# Review of a nanobody against a Desulfobacter hydrogenophilus SH3b domain-containing protein

Target sequence: MVVAPPTLIAAQQNNELRTVTCKGEVAVAADTLNVRSGPGMAFKVTNLAYKGENLKIYQESDGWIYVELPSGKLGWVDKKFTRNIDQSPVG

Starting nanobody: QVQLVESGGGLVQAGGTLKLSCAASGSTDDILEMAWYRQAPGKQRELVASIVNGEVRRYADSVKGRFTISKDNAENTLYLRMNSLKPEDTAVYYCKAVGVPGNQPVDYWGQGTQVTVSS

The site on this SH3b domain-containing protein centred on a strand bearing Thr46, Asn47, Leu48 and Tyr50, which faced the nanobody's CDR1 and CDR2. Target Glu53 and Lys73 offered charges near CDR2, while target Arg36 and the loop from Met41 to Val45 met CDR3. Numbering is sequential along each chain and follows no antibody scheme.

All structures and outcomes were computed rather than measured. Each design was compared with the baseline, the best design up to that point.

Design 1. Ser50Met replaced a CDR2 serine that hydrogen-bonded to target Tyr50. Predicted binding was lower. The nanobody could not be placed reliably, so the cause was uncertain, but methionine lacks the hydroxyl and may have been too long for the space.

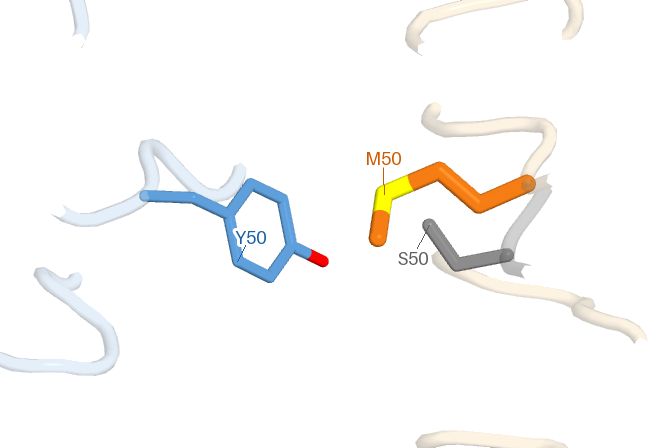
Ser50Met beside target Tyr50, with the old side chain gray, the new one orange and target residues blue. The close-ups each come from a single predicted structure, whose polar contacts are dashed; the text goes by what most predictions agree on, which may be fewer bonds.

Design 2. Gln104Phe changed a CDR3 glutamine that hydrogen-bonded to target Arg36 and the Met41 backbone. The binder was expected to bind less tightly. No dependable pose emerged, though a phenyl ring could not have supplied the amide's hydrogen bonds.

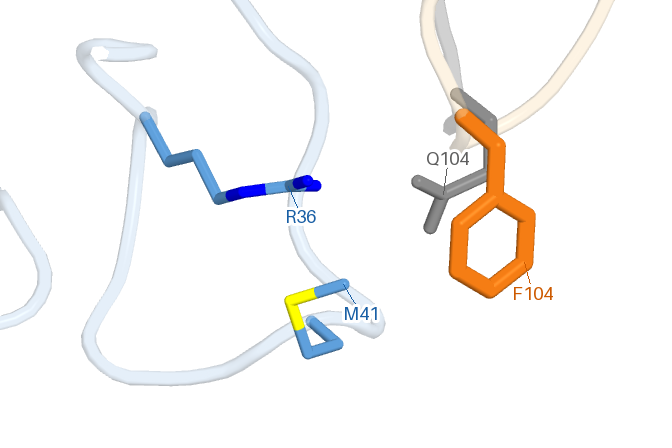
Gln104Phe with target Arg36 and Met41.

Design 3. Glu55Thr removed a CDR2 carboxylate that formed a salt bridge with target Lys73. Relative to the baseline, modelled binding deteriorated. The complex was too uncertain to read, leaving either the lost charge or threonine's branched shape as a possible cause.

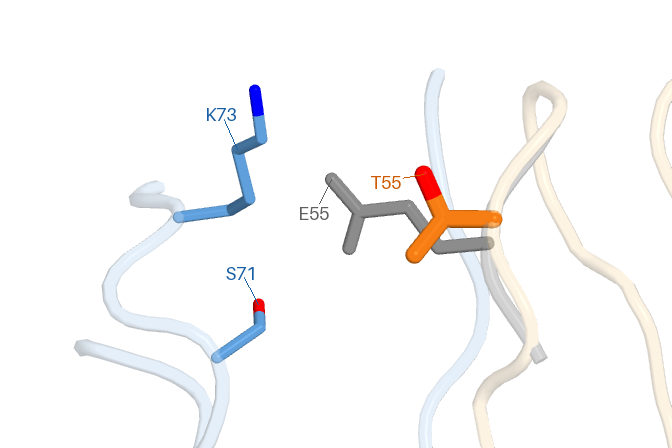
Glu55Thr with target Ser71 and Lys73.

Design 4. Pro105Asn altered a CDR3 proline that only grazed target Asn34 and Val45. Computed binding was about steady, and proline stayed. The asparagine hydrogen-bonded to target Asn34, but binder Gln104 lost its bonds to Arg36 and Met41, so gain and loss may have cancelled.

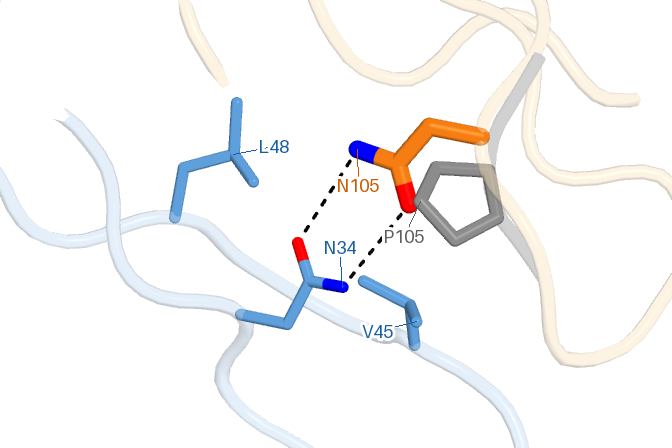
Pro105Asn with target Asn34, Val45 and Leu48.

Design 5. Glu33Asp shortened a CDR1 side chain that lay against target Leu48 and hydrogen-bonded to Tyr50. Weaker binding was predicted, with no trustworthy pose. Since the charge was preserved, glutamate's extra reach probably mattered.

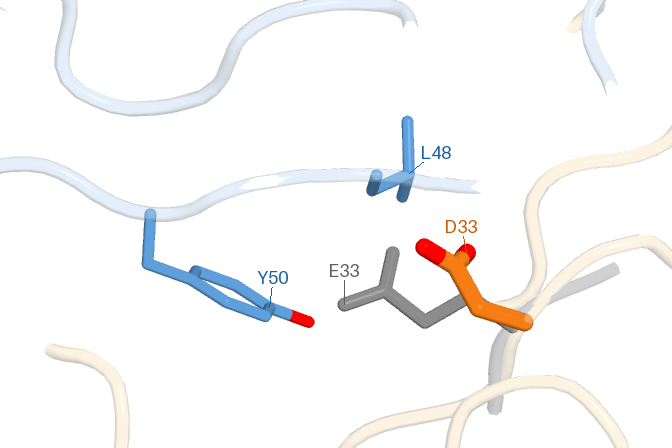
Glu33Asp laid onto the baseline pose, with target Leu48 and Tyr50.

Design 6. Val52Arg put a long cation in CDR2, where valine rested on target Asn47 and Tyr50. Modelled binding deteriorated. The geometry was unresolved, but arginine may have been too large to sit so close to the strand.

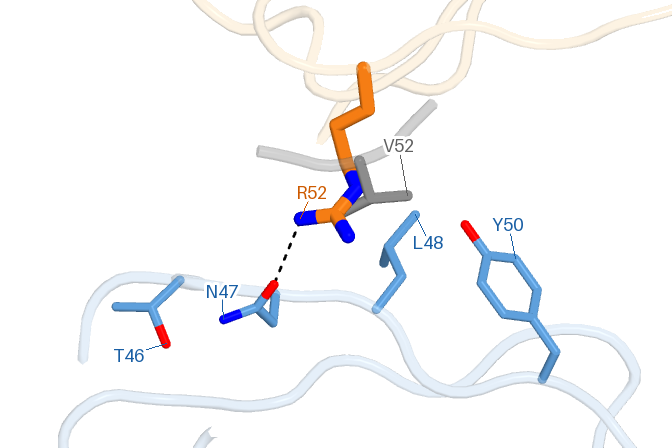
Val52Arg with target Thr46, Asn47, Leu48 and Tyr50.

Design 7. Leu32Ser/Gln104Tyr changed the CDR1 leucine covering target Thr46, Asn47 and Leu48, along with the glutamine bonded to target Arg36 and Met41. Predicted binding was lower, and the placement unreliable. Lost hydrophobic packing at 32 or another aromatic ring at 104 could have been responsible.

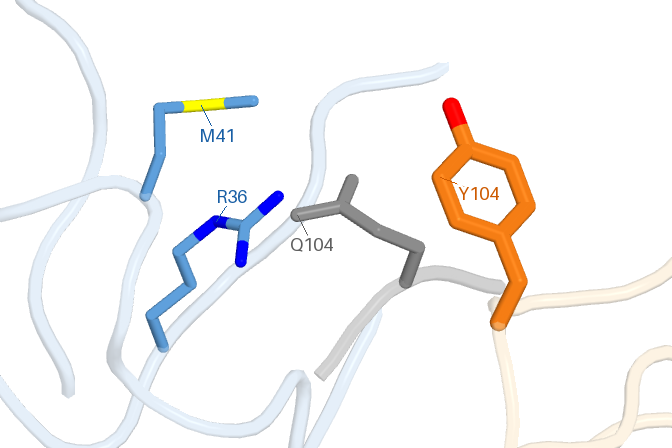
Gln104Tyr laid onto the baseline pose, with target Arg36 and Met41.

Design 8. Gln104Asp exchanged that same glutamine, the partner of target Arg36 and Met41, for a short acid. The binder was expected to bind more tightly, and this became the baseline. Asp104 formed a salt bridge with Arg36, suggesting that this spot preferred a complementary charge to an amide or a ring. Nearby, binder Val100 and Gly102 gained backbone hydrogen bonds to target Lys44. Binder Asn103 shifted its packing from Ala42 to Lys44 and lost its bond to Arg36.

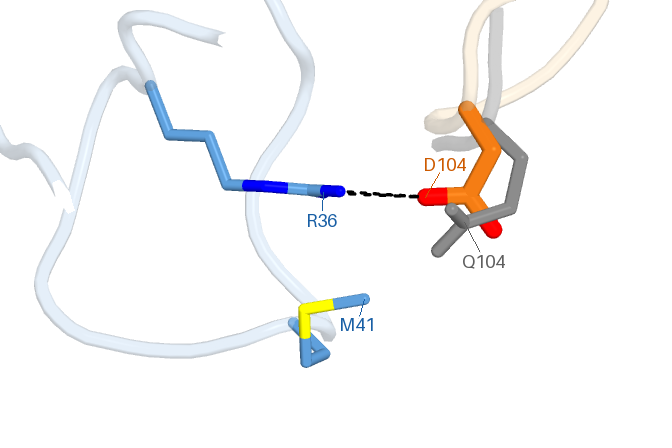
Gln104Asp with target Arg36 and Met41.

Design 9. Asn53Asp placed a charge on a CDR2 residue that hydrogen-bonded to the backbone of target Thr46. Computed binding deteriorated. Asp53 instead formed a salt bridge with target Lys73, and binder Val98 met Leu48. However, binder Glu33 lost its packing on Leu48, and binder Leu47 and Ser50 their contacts with Tyr50. Aspartate cannot donate a hydrogen bond as the amide can, and the new ion pair apparently did not repay the losses.

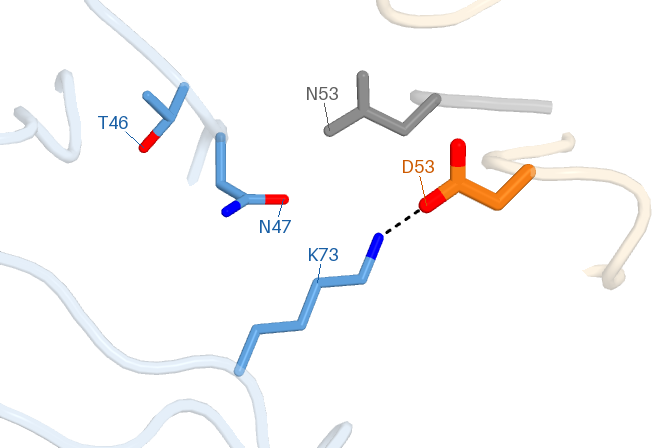
Asn53Asp with target Thr46, Asn47 and Lys73.

Design 10. Gly99Ala added a methyl group at a CDR3 position with no persistent target contact. Predicted binding was higher, and the mutation was kept. Alanine made no lasting contact either, so the contacts did not explain the gain. It may have restrained the loop.

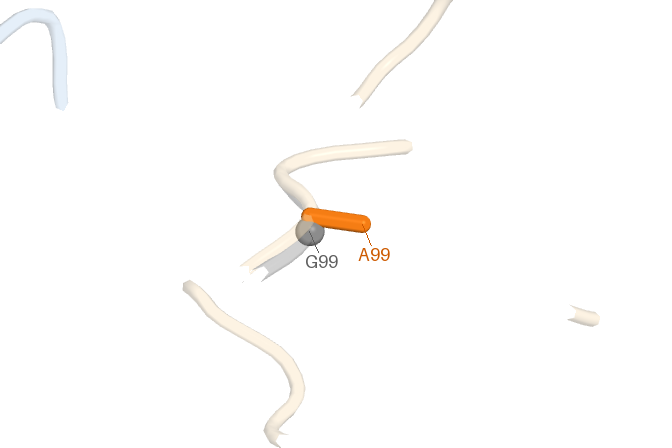
Gly99Ala, with no target residue near enough to draw.

Design 11. Arg57Lys replaced a CDR2 arginine that, in the starting complex, hydrogen-bonded to target Asn47 and the Leu48 backbone, lay on Tyr50 and paired with Glu53. The binder was expected to bind far less tightly. Lysine kept only the Leu48 and Tyr50 contacts, and binder Val52 came off Tyr50. Charge alone apparently could not replace the broad guanidinium group, which can engage several partners at once.

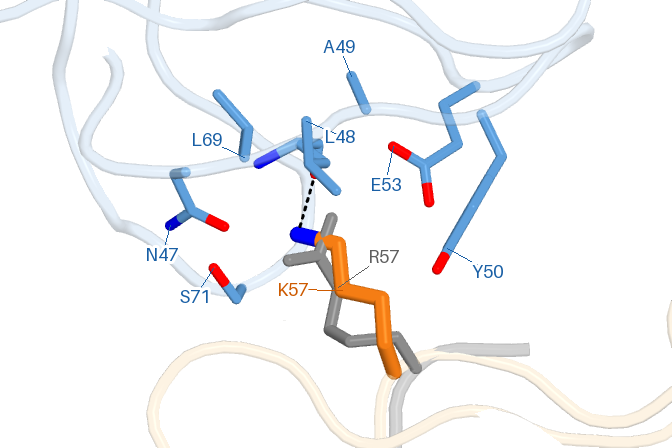
Arg57Lys with target residues including Asn47, Leu48, Tyr50 and Glu53.

Design 12. Val52Asn/Asn103Val changed a valine resting on target Tyr50 and a CDR3 asparagine that touched target Phe43 and Lys44 and bonded to the Ala42 and Val45 backbones. Modelled binding improved, and both mutations entered the baseline. Asn52 still lay against Tyr50, now hydrogen-bonding to it and to the Leu48 backbone. Val103 packed against Ala42 and kept the main-chain bond to Val45. Binder Asp30, Leu32 and Asn53 gained contacts with target Lys44, Val45 and Asn47, respectively, while binder Leu47 and Ser50 left Tyr50 and Arg57 lost its bond to Asn47. A compact amide plausibly suited the exposed strand, but neither mutation was tested alone.

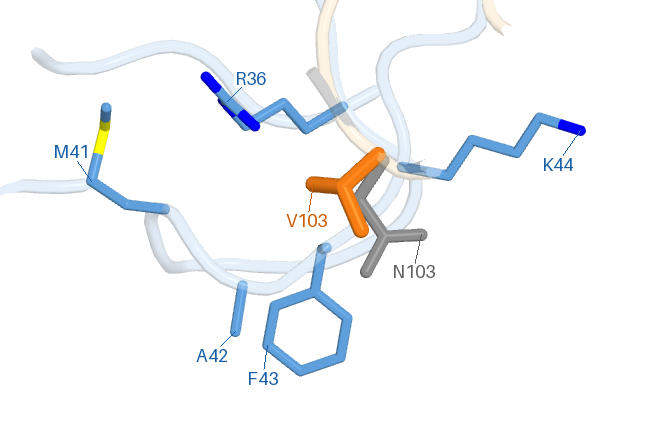
Asn103Val with target Arg36 and Met41 through Lys44.

Design 13. Glu33Ile substituted a branched hydrocarbon for the glutamate contacting target Leu48 and Tyr50. Predicted binding was far lower, and no credible complex was obtained. Isoleucine cannot hydrogen-bond to tyrosine, and hydrophobic bulk was probably no substitute.

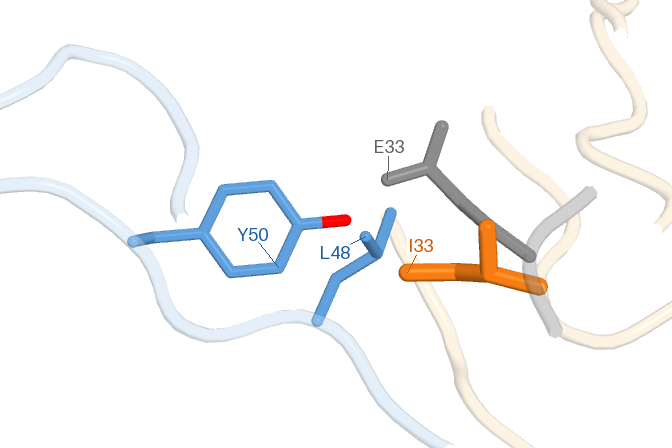
Glu33Ile with target Leu48 and Tyr50.

Design 14. Asp30Glu/Glu33Ser lengthened the CDR1 acid paired with target Lys44 and shortened the residue reaching target Leu48 and Tyr50. Looser binding was expected. Glu30 held no stable contact, and Ser33 merely brushed Leu48 and Tyr50. CDR2 contacts also rearranged, with binder Ser50 regaining Tyr50 and Asn53 losing Thr46 and Asn47. Side-chain length may have mattered at either position.

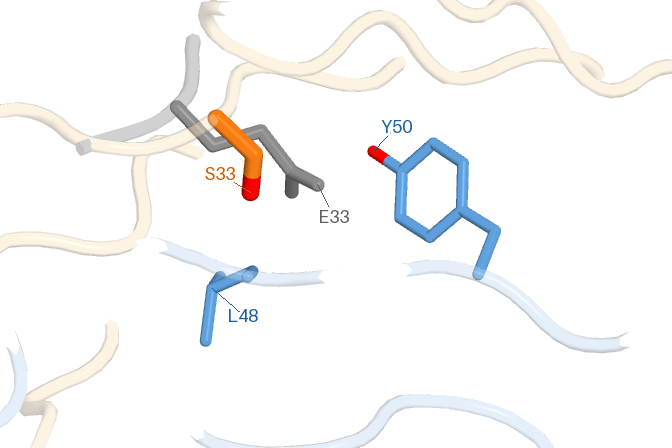
Glu33Ser with target Leu48 and Tyr50.

Design 15. Glu55Gly removed a side chain that by then had no consistent target contact. Computed binding persisted essentially unchanged, and glutamate was retained. Glycine also stayed clear of the target. The earlier cost of threonine may therefore have reflected its shape, or a salt bridge that mattered only in the starting complex.

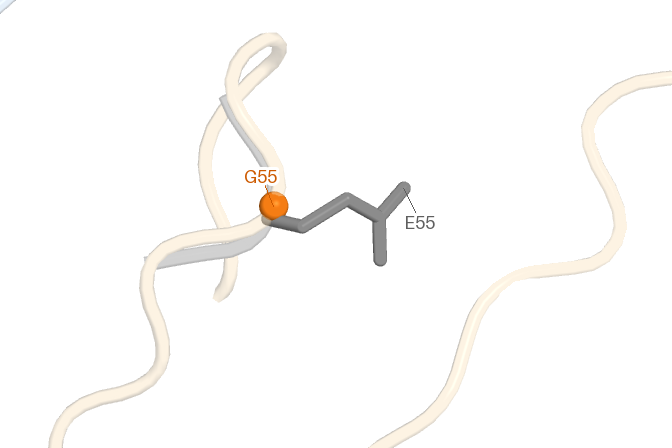
Glu55Gly, with no target residue near enough to draw.

Design 16. Asp30Asn/Leu32Phe neutralised the partner of target Lys44 and enlarged the leucine spanning target Val45 to Leu48. Predicted binding was much lower, with no interpretable pose. A lost salt bridge, crowding by the ring, or both could have accounted for it.

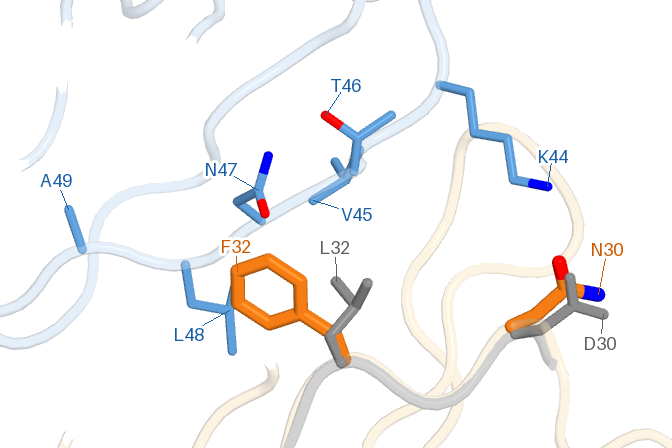
Asp30Asn/Leu32Phe laid onto the baseline pose, with target Lys44 through Ala49.

Design 17. Val56Pro replaced a CDR2 valine that leaned on target Tyr50. The binder was expected to bind less tightly. Proline made no lasting contact, and binder Asp30 and Leu32 lost target Lys44 and Val45, respectively. Binder Asn52 switched a hydrogen bond from Leu48 to Asn47, while Glu33 gained packing on Tyr50 and Arg57 a bond to Leu48. Proline's constrained backbone may have shifted how the whole nanobody sat.

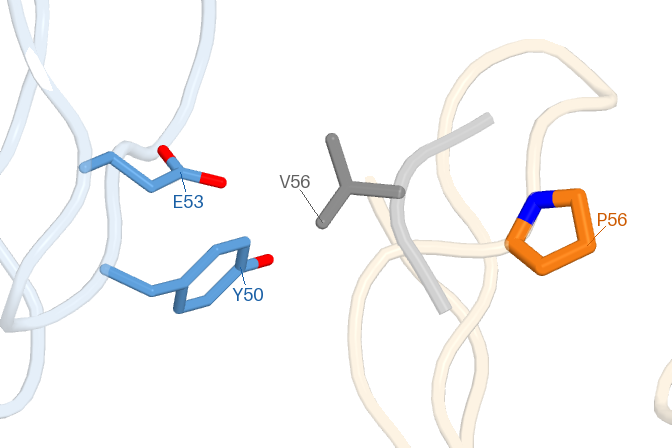
Val56Pro with target Tyr50 and Glu53.

The best was design 12, which carried Val52Asn/Gly99Ala/Asn103Val/Gln104Asp. Its predicted binding was far better than that of the starting nanobody, and its interface was modelled with confidence.

Final nanobody: QVQLVESGGGLVQAGGTLKLSCAASGSTDDILEMAWYRQAPGKQRELVASINNGEVRRYADSVKGRFTISKDNAENTLYLRMNSLKPEDTAVYYCKAVAVPGVDPVDYWGQGTQVTVSS

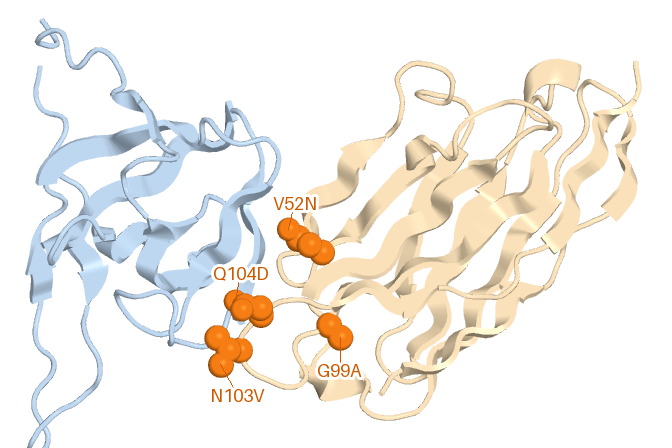
The final complex, with the target pale blue, the binder pale orange and side chains differing from the start as orange spheres.

Along the target strand, the predictions favored a binder that combined modest packing with hydrogen bonds. That meant an aliphatic Leu32 across target Val45 to Leu48, a Glu33 long and polar enough to bond to Tyr50, and compact amides at 52 and 53 to engage the backbone. Binder Val56 and Arg58 completed the packing around Tyr50.

At the target's basic residues, they favored short acids, with binder Asp104 facing Arg36 and, less certainly, Asp30 facing Lys44. Binder Val100, Val103 and Pro105 provided nonpolar cover for the target loop, and Ala99 helped without steady contact. Arg57 was much preferred to lysine, although it was not among the final design's steady contacts.

The predictions disfavored long side chains at binder positions 50 and 52, an aromatic ring at 104, a shorter or nonpolar residue at 33, threonine at 55 and proline at 56. They also disfavored aspartate at 53, where a new salt bridge came at the expense of contacts along the strand.